# Designing a minibinder against DarP

The target is DarP, the dual-action ribosomal maturation protein from Saccharospirillaceae. The site spans two helical stretches and their neighboring loops, where exposed hydrophobic side chains lie among many charged ones. The binder is a 71-residue minibinder with two helices. Every structure and every effect on binding here comes from computation, not experiment.

Target sequence: MARKKKKPEDEIEIEVVSKSELKREMTRLQGIGNRLLELSPEKLKEFPLDETLLSALLESQRLKSHEAKRRQLQYIGRLMRDADEEAIIKALDFQDPGSEVHLQLTVLSERWRKELLEDPEATARFFEAYPDIERQPMRQLIRNAQQEAKQYADSDQNTNTQFKHRRKLFQAIRDEILPSL

Starting binder: DLDEIIRLFRRAYYIFSAYMDALREVRALEESDEGDEEELEEAIEEAEEFLENLRSALLQLMEAIEEFRSQ

In silico complex, binder last:
Amino acid sequence: MARKKKKPEDEIEIEVVSKSELKREMTRLQGIGNRLLELSPEKLKEFPLDETLLSALLESQRLKSHEAKRRQLQYIGRLMRDADEEAIIKALDFQDPGSEVHLQLTVLSERWRKELLEDPEATARFFEAYPDIERQPMRQLIRNAQQEAKQYADSDQNTNTQFKHRRKLFQAIRDEILPSL
Amino acid sequence: DLDEIIRLFRRAYYIFSAYMDALREVRALEESDEGDEEELEEAIEEAEEFLENLRSALLQLMEAIEEFRSQ
């Protein structure tokens, strides 16, 4: 209990949530809803949203009236109580390159890319760390980036593709690591 | 504390390295005779994303240094 009121019964040692705390929680949930509403419909469909919540968000984006949007946001806030809030916030944070989660993902993904290009044993370690990754597509991305790096080192380079596969490997690593964060 | 400052500094360094690599790719694509406009756009977007990561990492580092100095 964050704050003890003057009137609580001393014989009862249960945590009581005040009306003010309930209002703050609903305001917080509506705030998350507002963050989701800033996303495109296409991006929303990629989020960990149940069908009811996704439909409510898409409907809110179509509404024209300020009052209708306000009522719909209140409804979205109620739906948010049953949603996987942690997963949603994590996904929202990944949309922001300045967020802590995005920063962590960048560093980890860059570290893996360097190891995969420089250490012959790194591929085995990568799949041990992320056993749910579909191995064949990822192995191909790794091989392509390794081949690209070798061609660059051999000096007879095709100058227009020297970093293409390196970039694609980073993006794939980031996408695969995201669920594990 | 000092361990936190060191951690934040290392993080900024990793992101800076990634940003510089991304910039080298942008320059290489701009100088290429083949001029793949879609690939250039993708490389620029990656560089801009790393730059925003770097900006945030540096701000966090600066805040940690200021907090340490004020103790």

Replacements are always in the binder, and every residue named with a number above 71 belongs to the target. Each variant is built on the best design so far, initially the starting binder, and compared with it.

## Variant 1

For binding to the target, is Arg7Phe + Ile15Gly + Ser56Asn an upgrade or a downgrade?

Prediction: A large downgrade, with no reliable bound structure.

In the starting binder, Ile15 on the first helix rests against the target's Val107, Ser56 on the second hydrogen-bonds to the Gly98 backbone, and Arg7 only grazes Glu100. Glycine removes a hydrophobic side chain and tends to destabilize helices, making it a plausible culprit.

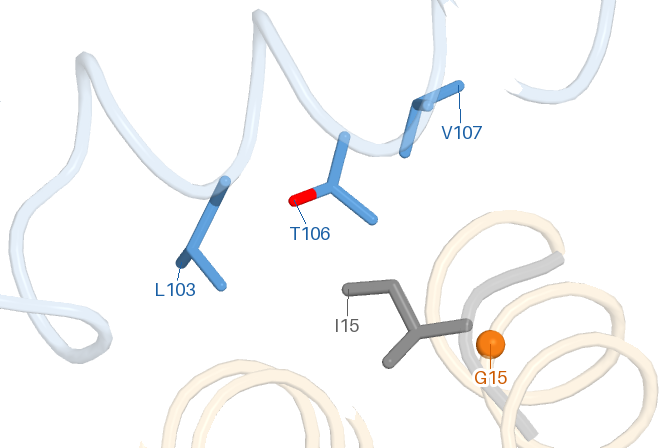
Ile15Gly is laid onto the earlier pose near Leu103, Thr106 and Val107, with the old side chain gray, the new orange and target residues blue. Dashes in these pictures mark polar contacts in a single prediction; the description keeps to bonds found in a majority of the models.

## Variant 2

Would Glu25Leu + Phe50Val + Asn53Phe likely compromise the binder's hold?

Prediction: Yes, severely; the complex is no longer modelled with confidence.

Glu25 forms a salt bridge with the target's Arg167, Phe50 lies against Thr106 and Phe170, and Asn53 hydrogen-bonds to His102, Thr106 and the Pro97 backbone. Leucine lacks the charge, valine the reach and phenylalanine the polar amide, so any of them could be responsible.

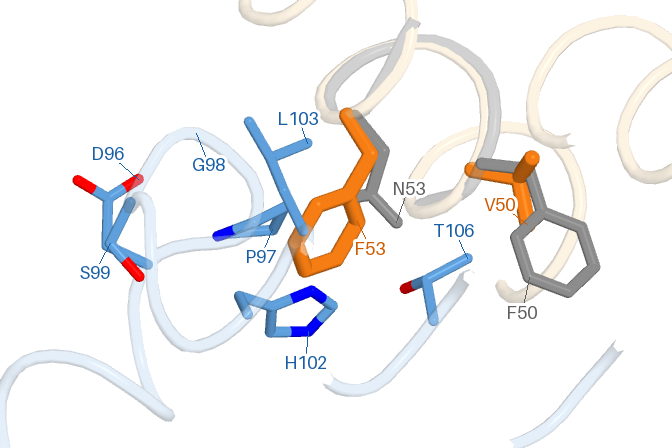
Asn53Phe and Phe50Val are overlaid on the earlier pose near Pro97, His102 and Thr106.

## Variant 3

How does Arg7His + Glu25Arg + Glu39Asp change binding?

Prediction: It erodes binding sharply, leaving the binder's position uncertain.

Glu25 and Glu39 both pair with the target's Arg167, while Arg7 is peripheral. Aspartate preserves the charge at 39, but arginine at 25 would face another positive side chain, a likely source of repulsion.

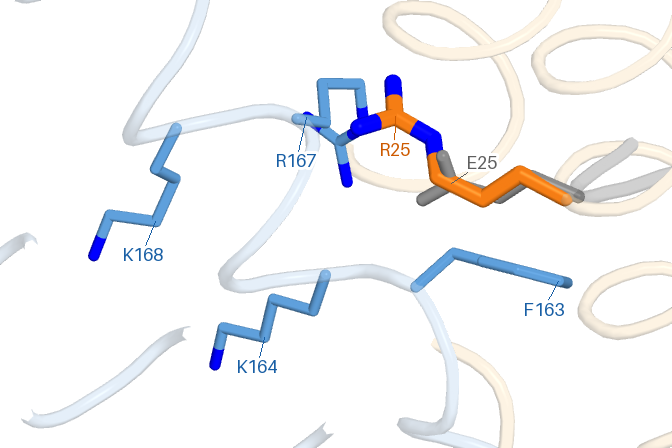
Glu25Arg is placed on the earlier pose beside Phe163, Lys164, Arg167 and Lys168.

## Variant 4

What effect does Tyr14Asp + Leu29Lys + Glu52Asp have on affinity?

Prediction: Affinity decreases greatly, and no dependable complex emerges.

Tyr14 covers the target's Val107, Glu52 leans on Pro97, and Leu29 brushes Asn160. A short, charged aspartate is a poor partner for valine, and the shorter side chain at 52 may also lose its contact.

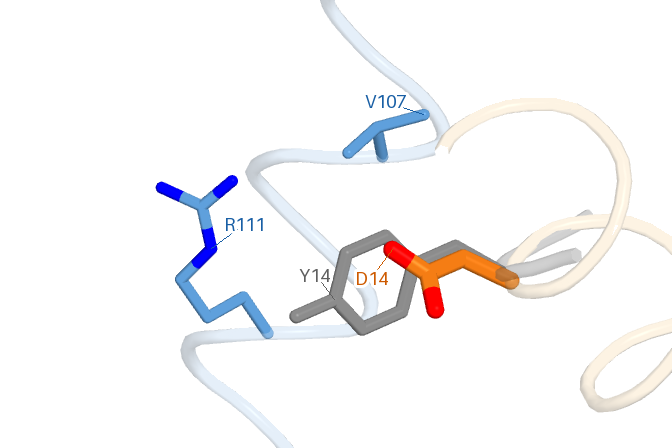
Tyr14Asp is superimposed on the earlier pose near Val107 and Arg111.

## Variant 5

Is Glu34Asp + Ala43Trp + Ser56Lys an upgrade or a downgrade for binding?

Prediction: A steep downgrade, without a trustworthy binding mode.

Glu34, in the binder's connecting loop, hardly reaches the target's Asn160. Ala43 sits at the edge of Arg167, and Ser56 lies against Gly98. Tryptophan and lysine may be too bulky for these spots.

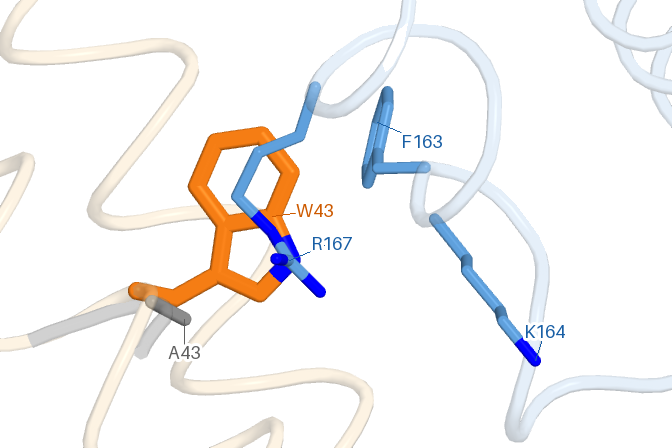
Ala43Trp is set on the earlier pose near Phe163, Lys164 and Arg167.

## Variant 6

Would Ala28Met + Leu29Ser + Glu42Asn likely weaken the binder's grip?

Prediction: Yes, drastically; the binder finds no convincing placement.

Ala28 and Leu29 only skim the target's loop, at Gln162 and Asn160 respectively, while Glu42 forms a salt bridge with Arg167. Asparagine gives up that charge pairing, and methionine may crowd the loop.

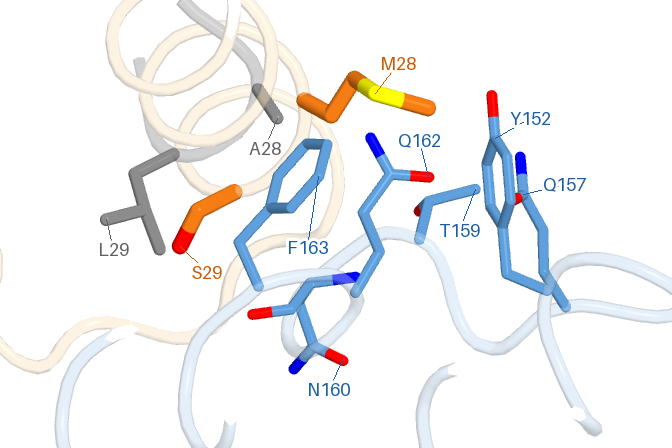
Ala28Met and Leu29Ser are laid onto the earlier pose near Asn160, Gln162 and Phe163.

## Variant 7

What does Asp21Asn + Glu34Leu + Glu39Lys do to binding?

Prediction: It erodes binding heavily, and the docked arrangement becomes unreliable.

Asp21 pairs with the target's Arg166, though it also lies near the like-charged Glu110. Glu39 sits against Lys164 and pairs with Arg167, while Glu34 contributes little contact. Neutralizing one acid and reversing another probably spoils the match to this positive patch.

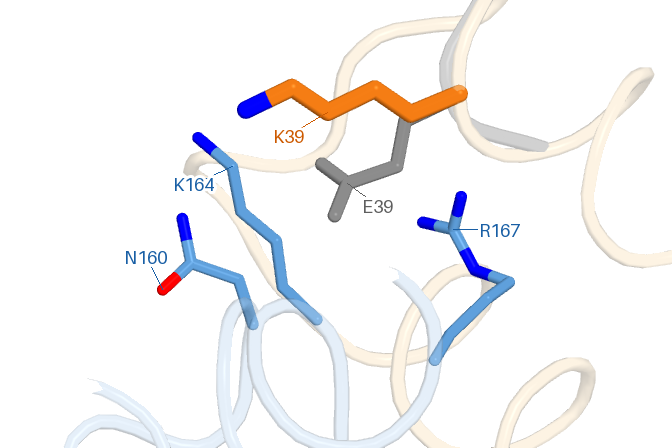
Glu39Lys is overlaid on the earlier pose near Asn160, Lys164 and Arg167.

## Variant 8

How does affinity respond to Glu39Asp + Glu46Val + Phe50Met?

Prediction: There is no discernible effect, so the starting binder stays the best design so far.

Asp39 keeps the salt bridge to the target's Arg167 but no longer rests on Lys164. Met50, long and hydrophobic, covers Thr106 and Phe170 as phenylalanine does. Val46 only grazes Arg167 and Gln171, where glutamate lies firmly against Arg167. Elsewhere, the binder's Tyr14 reaches Lys114 and Ser17 hydrogen-bonds to Glu110, so gains may offset losses.

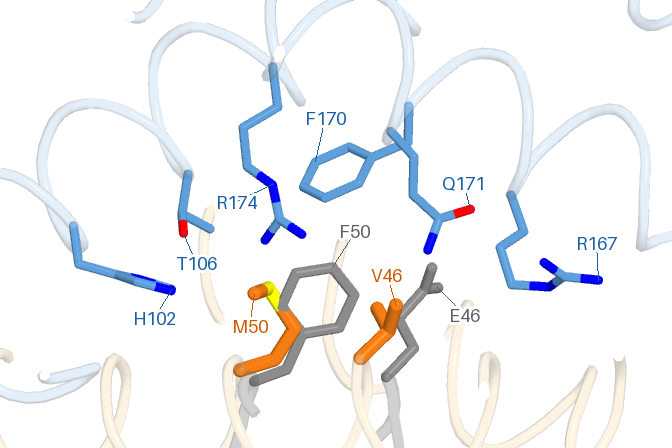
Phe50Met and Glu46Val are shown with Thr106, Arg167, Phe170 and Gln171.

## Variant 9

For binding, is Arg11His + Glu25Tyr + Glu39Trp an upgrade or a downgrade?

Prediction: A major downgrade, with the complex left unresolved.

Arg11 pairs with the target's Glu100 and stretches across Leu103 and Val107, a span histidine may not manage. Aromatic rings at 25 and 39 could stack against Arg167, but cannot reproduce the glutamates' salt bridges.

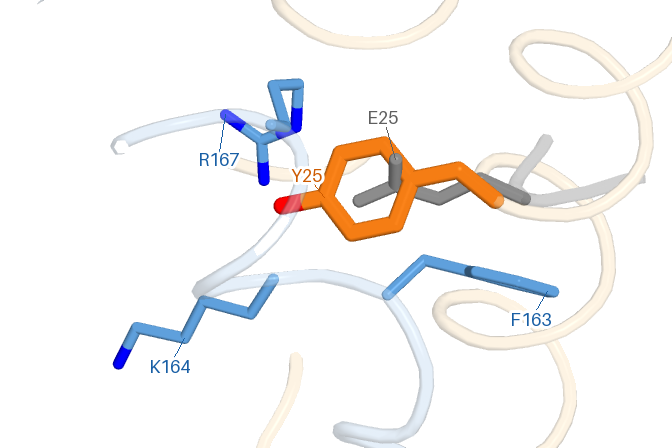
Glu25Tyr is placed on the earlier pose near Phe163, Lys164 and Arg167.

## Variant 10

Would Asp21Arg + Glu42Arg + Glu52Asp likely compromise the hold on the target?

Prediction: Yes, badly; no credible bound structure results.

Asp21 and Glu42 pair with the target's Arg166 and Arg167 respectively, so arginines here probably turn attraction into repulsion. Any benefit from nearby Glu110 appears insufficient. Shortening Glu52 may also cost contact with Pro97.

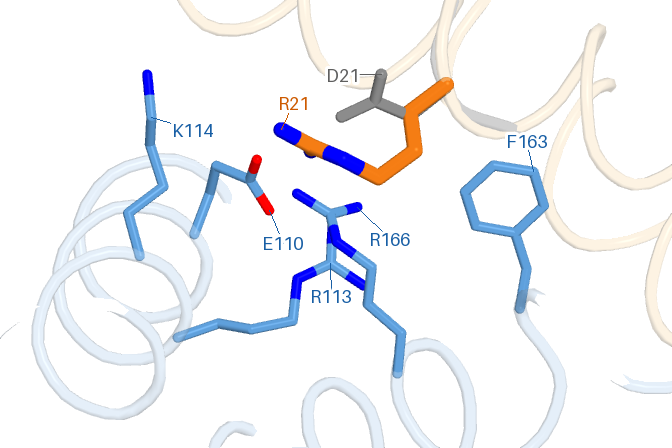
Asp21Arg is superimposed on the earlier pose near Glu110, Arg113 and Arg166.

## Variant 11

How does Glu49Asp + Phe50Gly + Asn53Ala alter binding?

Prediction: It erodes binding severely, and the binder's orientation is in doubt.

All three shrink side chains in the middle of the second helix. Glu49 touches the target's Pro97 and His102 and pairs with Arg174, which aspartate may struggle to reach. Glycine removes the cover over Thr106 and Phe170, and alanine cannot make Asn53's hydrogen bonds.

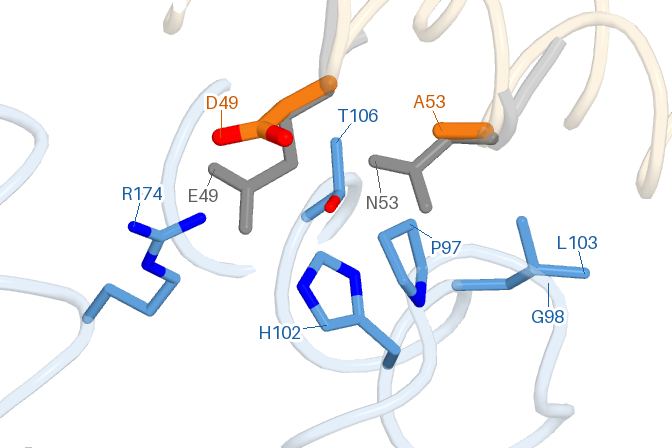
Asn53Ala and Glu49Asp are set on the earlier pose near Pro97, His102, Thr106 and Arg174.

## Variant 12

What is the effect of Asp21Glu + Glu39Lys + Gln60Arg on affinity?

Prediction: Affinity falls a long way, with no well-defined complex.

Glutamate at 21 retains the charge facing the target's Arg166, though with a longer reach. Gln60 has only glancing contact with Gly98, Glu100 and Leu103. Lysine at 39, confronting Lys164 and Arg167 as in variant 7, is the clearest suspect.

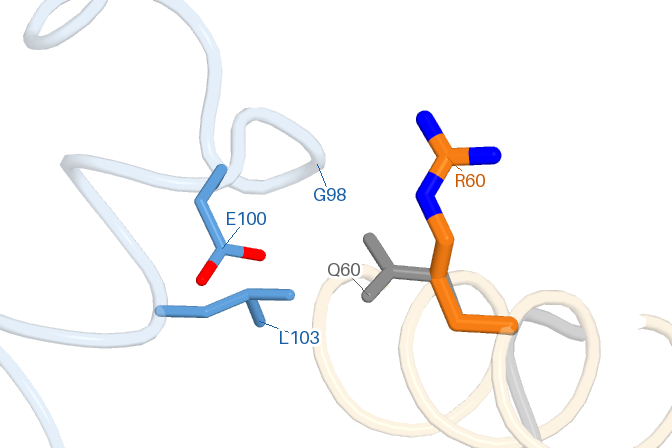
Gln60Arg is laid onto the earlier pose near Gly98, Glu100 and Leu103.

## Variant 13

Is Arg24Ala + Glu39Gln + Glu49Gln an upgrade or a downgrade for binding?

Prediction: A large downgrade, lacking a reliable docking geometry.

Arg24 just brushes the target's Phe163. The glutamines keep the shape of Glu39 and Glu49 but lack the charge that pairs them with Arg167 and Arg174, suggesting that shape alone is not enough at one or both positions.

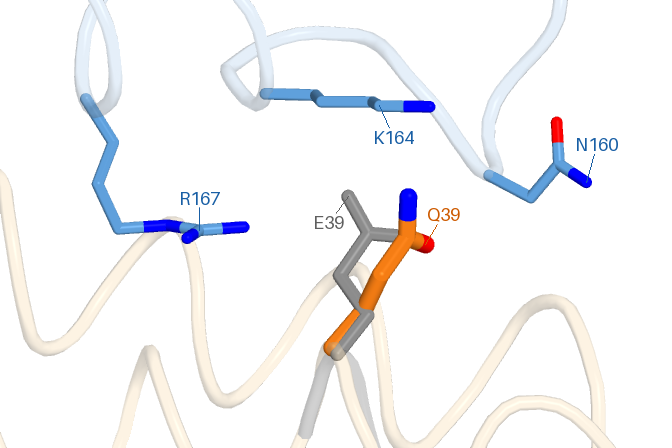
Glu39Gln is overlaid on the earlier pose near Asn160, Lys164 and Arg167.

## Variant 14

Would Arg24Ile + Ala28Gly + Glu39Asp likely compromise the binder's hold?

Prediction: Unlikely; the hold would probably tighten, making this the best design so far.

Ile24 settles against the target's Phe163, giving the ring a hydrophobic partner where arginine hardly reaches it. Gly28 lightly touches Asn160, Thr161 and Gln162, and Asp39 forms a salt bridge with Lys164. The binder's Tyr13 and Tyr14 gain contact with Lys114 and Ser17 hydrogen-bonds to Glu110, while Glu49 leaves His102 and Ser56 loses its bond to Gly98.

Ile24 is a plausible contributor, but no replacement is isolated. All three are carried forward.

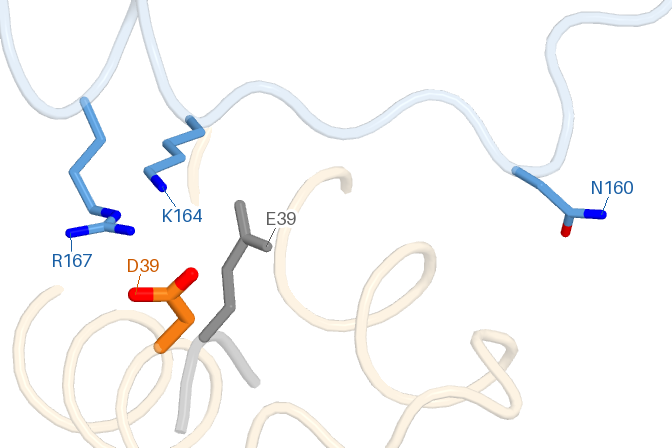
Glu39Asp is shown with Asn160, Lys164 and Arg167.

## Variant 15

How does adding Tyr14Leu + Glu46Leu + Glu52Gln change binding?

Prediction: It boosts binding, and all three join the best design so far.

Leu46 trades glutamate's hydrogen bond to the target's Gln171 for contact with Phe170, while still lying along Arg167. Leu14 keeps tyrosine's contacts with Val107, Glu110 and Lys114, but not Arg111. Gln52 stays on Pro97. Elsewhere, Asp39, Glu49 and Asn53 fit more closely against Lys164, His102 and Thr106 respectively.

The gain comes despite losing Arg11's salt bridge to Glu100, Ser17's bond to Glu110 and Tyr13's contact with Lys114. Better hydrophobic coverage of Phe170 may explain it, since the shorter Val46 of variant 8 does not reach that ring.

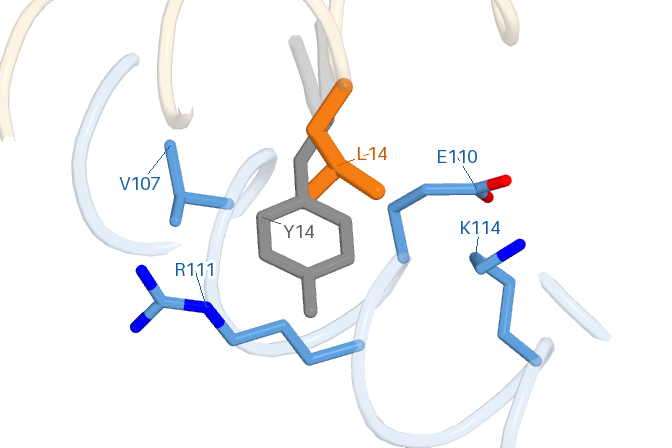
Tyr14Leu is shown with Val107, Glu110, Arg111 and Lys114.

## Variant 16

How does Asp21Val + Glu31Lys + Leu46Gln affect affinity?

Prediction: Affinity decreases steeply, and confidence in the complex is lost.

Asp21 now touches the target's Phe163 as well as pairing with Arg166, and valine cannot supply that salt bridge. Glutamine puts a polar group where Leu46 meets Phe170. Glu31 has no lasting target contact, so the other two are likelier causes.

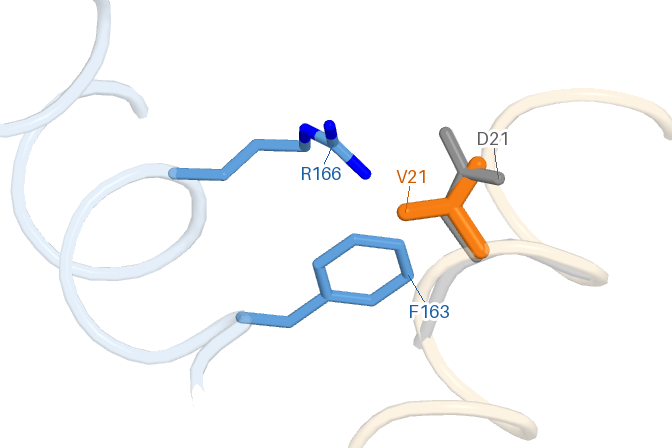
Asp21Val is placed on the earlier pose near Phe163 and Arg166.

## Variant 17

For binding to the target, is Asp1Ser + Glu25Asp + Met62Lys an upgrade or a downgrade?

Prediction: Neither; it is a sideways move and is not carried forward.

Positions 1 and 62 make no consistent target contact before or after. Asp25 keeps the salt bridge to the target's Arg167 and the contact with Phe163, adding a hydrogen bond to the Phe163 backbone but no longer lying along Arg167. The binder's Leu29 and Ala43 gain contact with Gln162 and Arg167, while Asp39 eases off Lys164. Charge appears to matter more than length at 25.

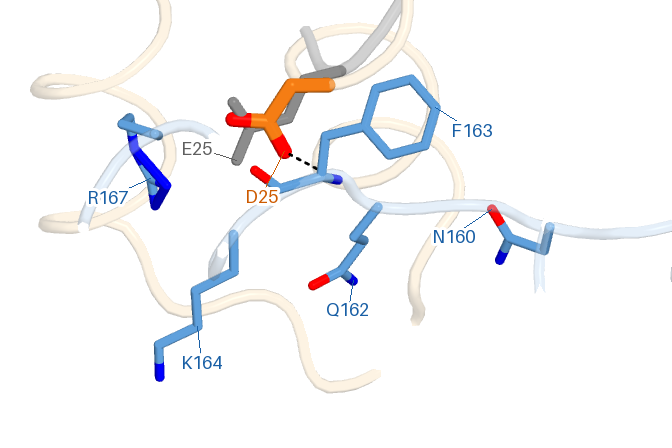
Glu25Asp is shown with Phe163, Lys164 and Arg167.

## What this target wants from a binder

The best design overall is variant 15, carrying Tyr14Leu + Arg24Ile + Ala28Gly + Glu39Asp + Glu46Leu + Glu52Gln. It is predicted to bind far better than the starting binder, with a confidently modelled interface.

Final binder: DLDEIIRLFRRAYLIFSAYMDALIEVRGLEESDEGDEEDLEEAIELAEEFLQNLRSALLQLMEAIEEFRSQ

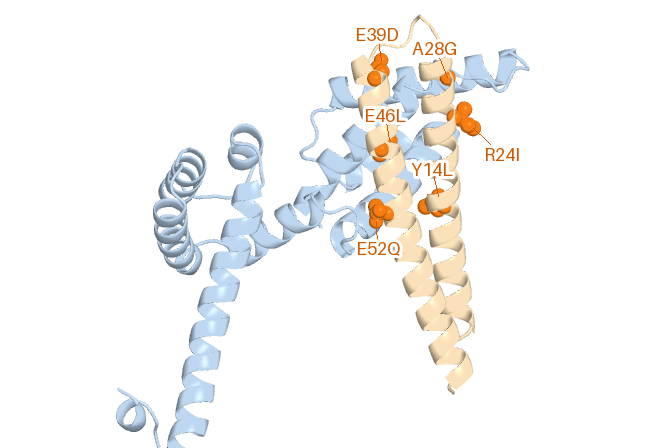
The whole final complex shows the target in pale blue, the binder in pale orange and side chains that differ from the start as orange spheres.

Because replacements come in groups, the lessons for single positions are inferences. The predictions favor acids at binder positions 21, 25, 39, 42 and 49, facing the target's Lys164, Arg166, Arg167, Lys168 and Arg174. Either aspartate or glutamate appears workable at 25 and 39.

They also favor hydrophobic cover: Leu14 and Ile15 on the target's Val107, Ile24 on Phe163, and Leu46 with Phe50 on Phe170, where methionine at 50 seems tolerated. The binder's Arg11 lies across Leu103 and Val107, and Asn53 supplies hydrogen bonds to His102, Thr106 and the Pro97 backbone.

The predictions argue against neutralizing or reversing those acids, putting small or polar side chains at the hydrophobic contacts, replacing Asn53 with a nonpolar residue, and adding bulk at 43 or 56.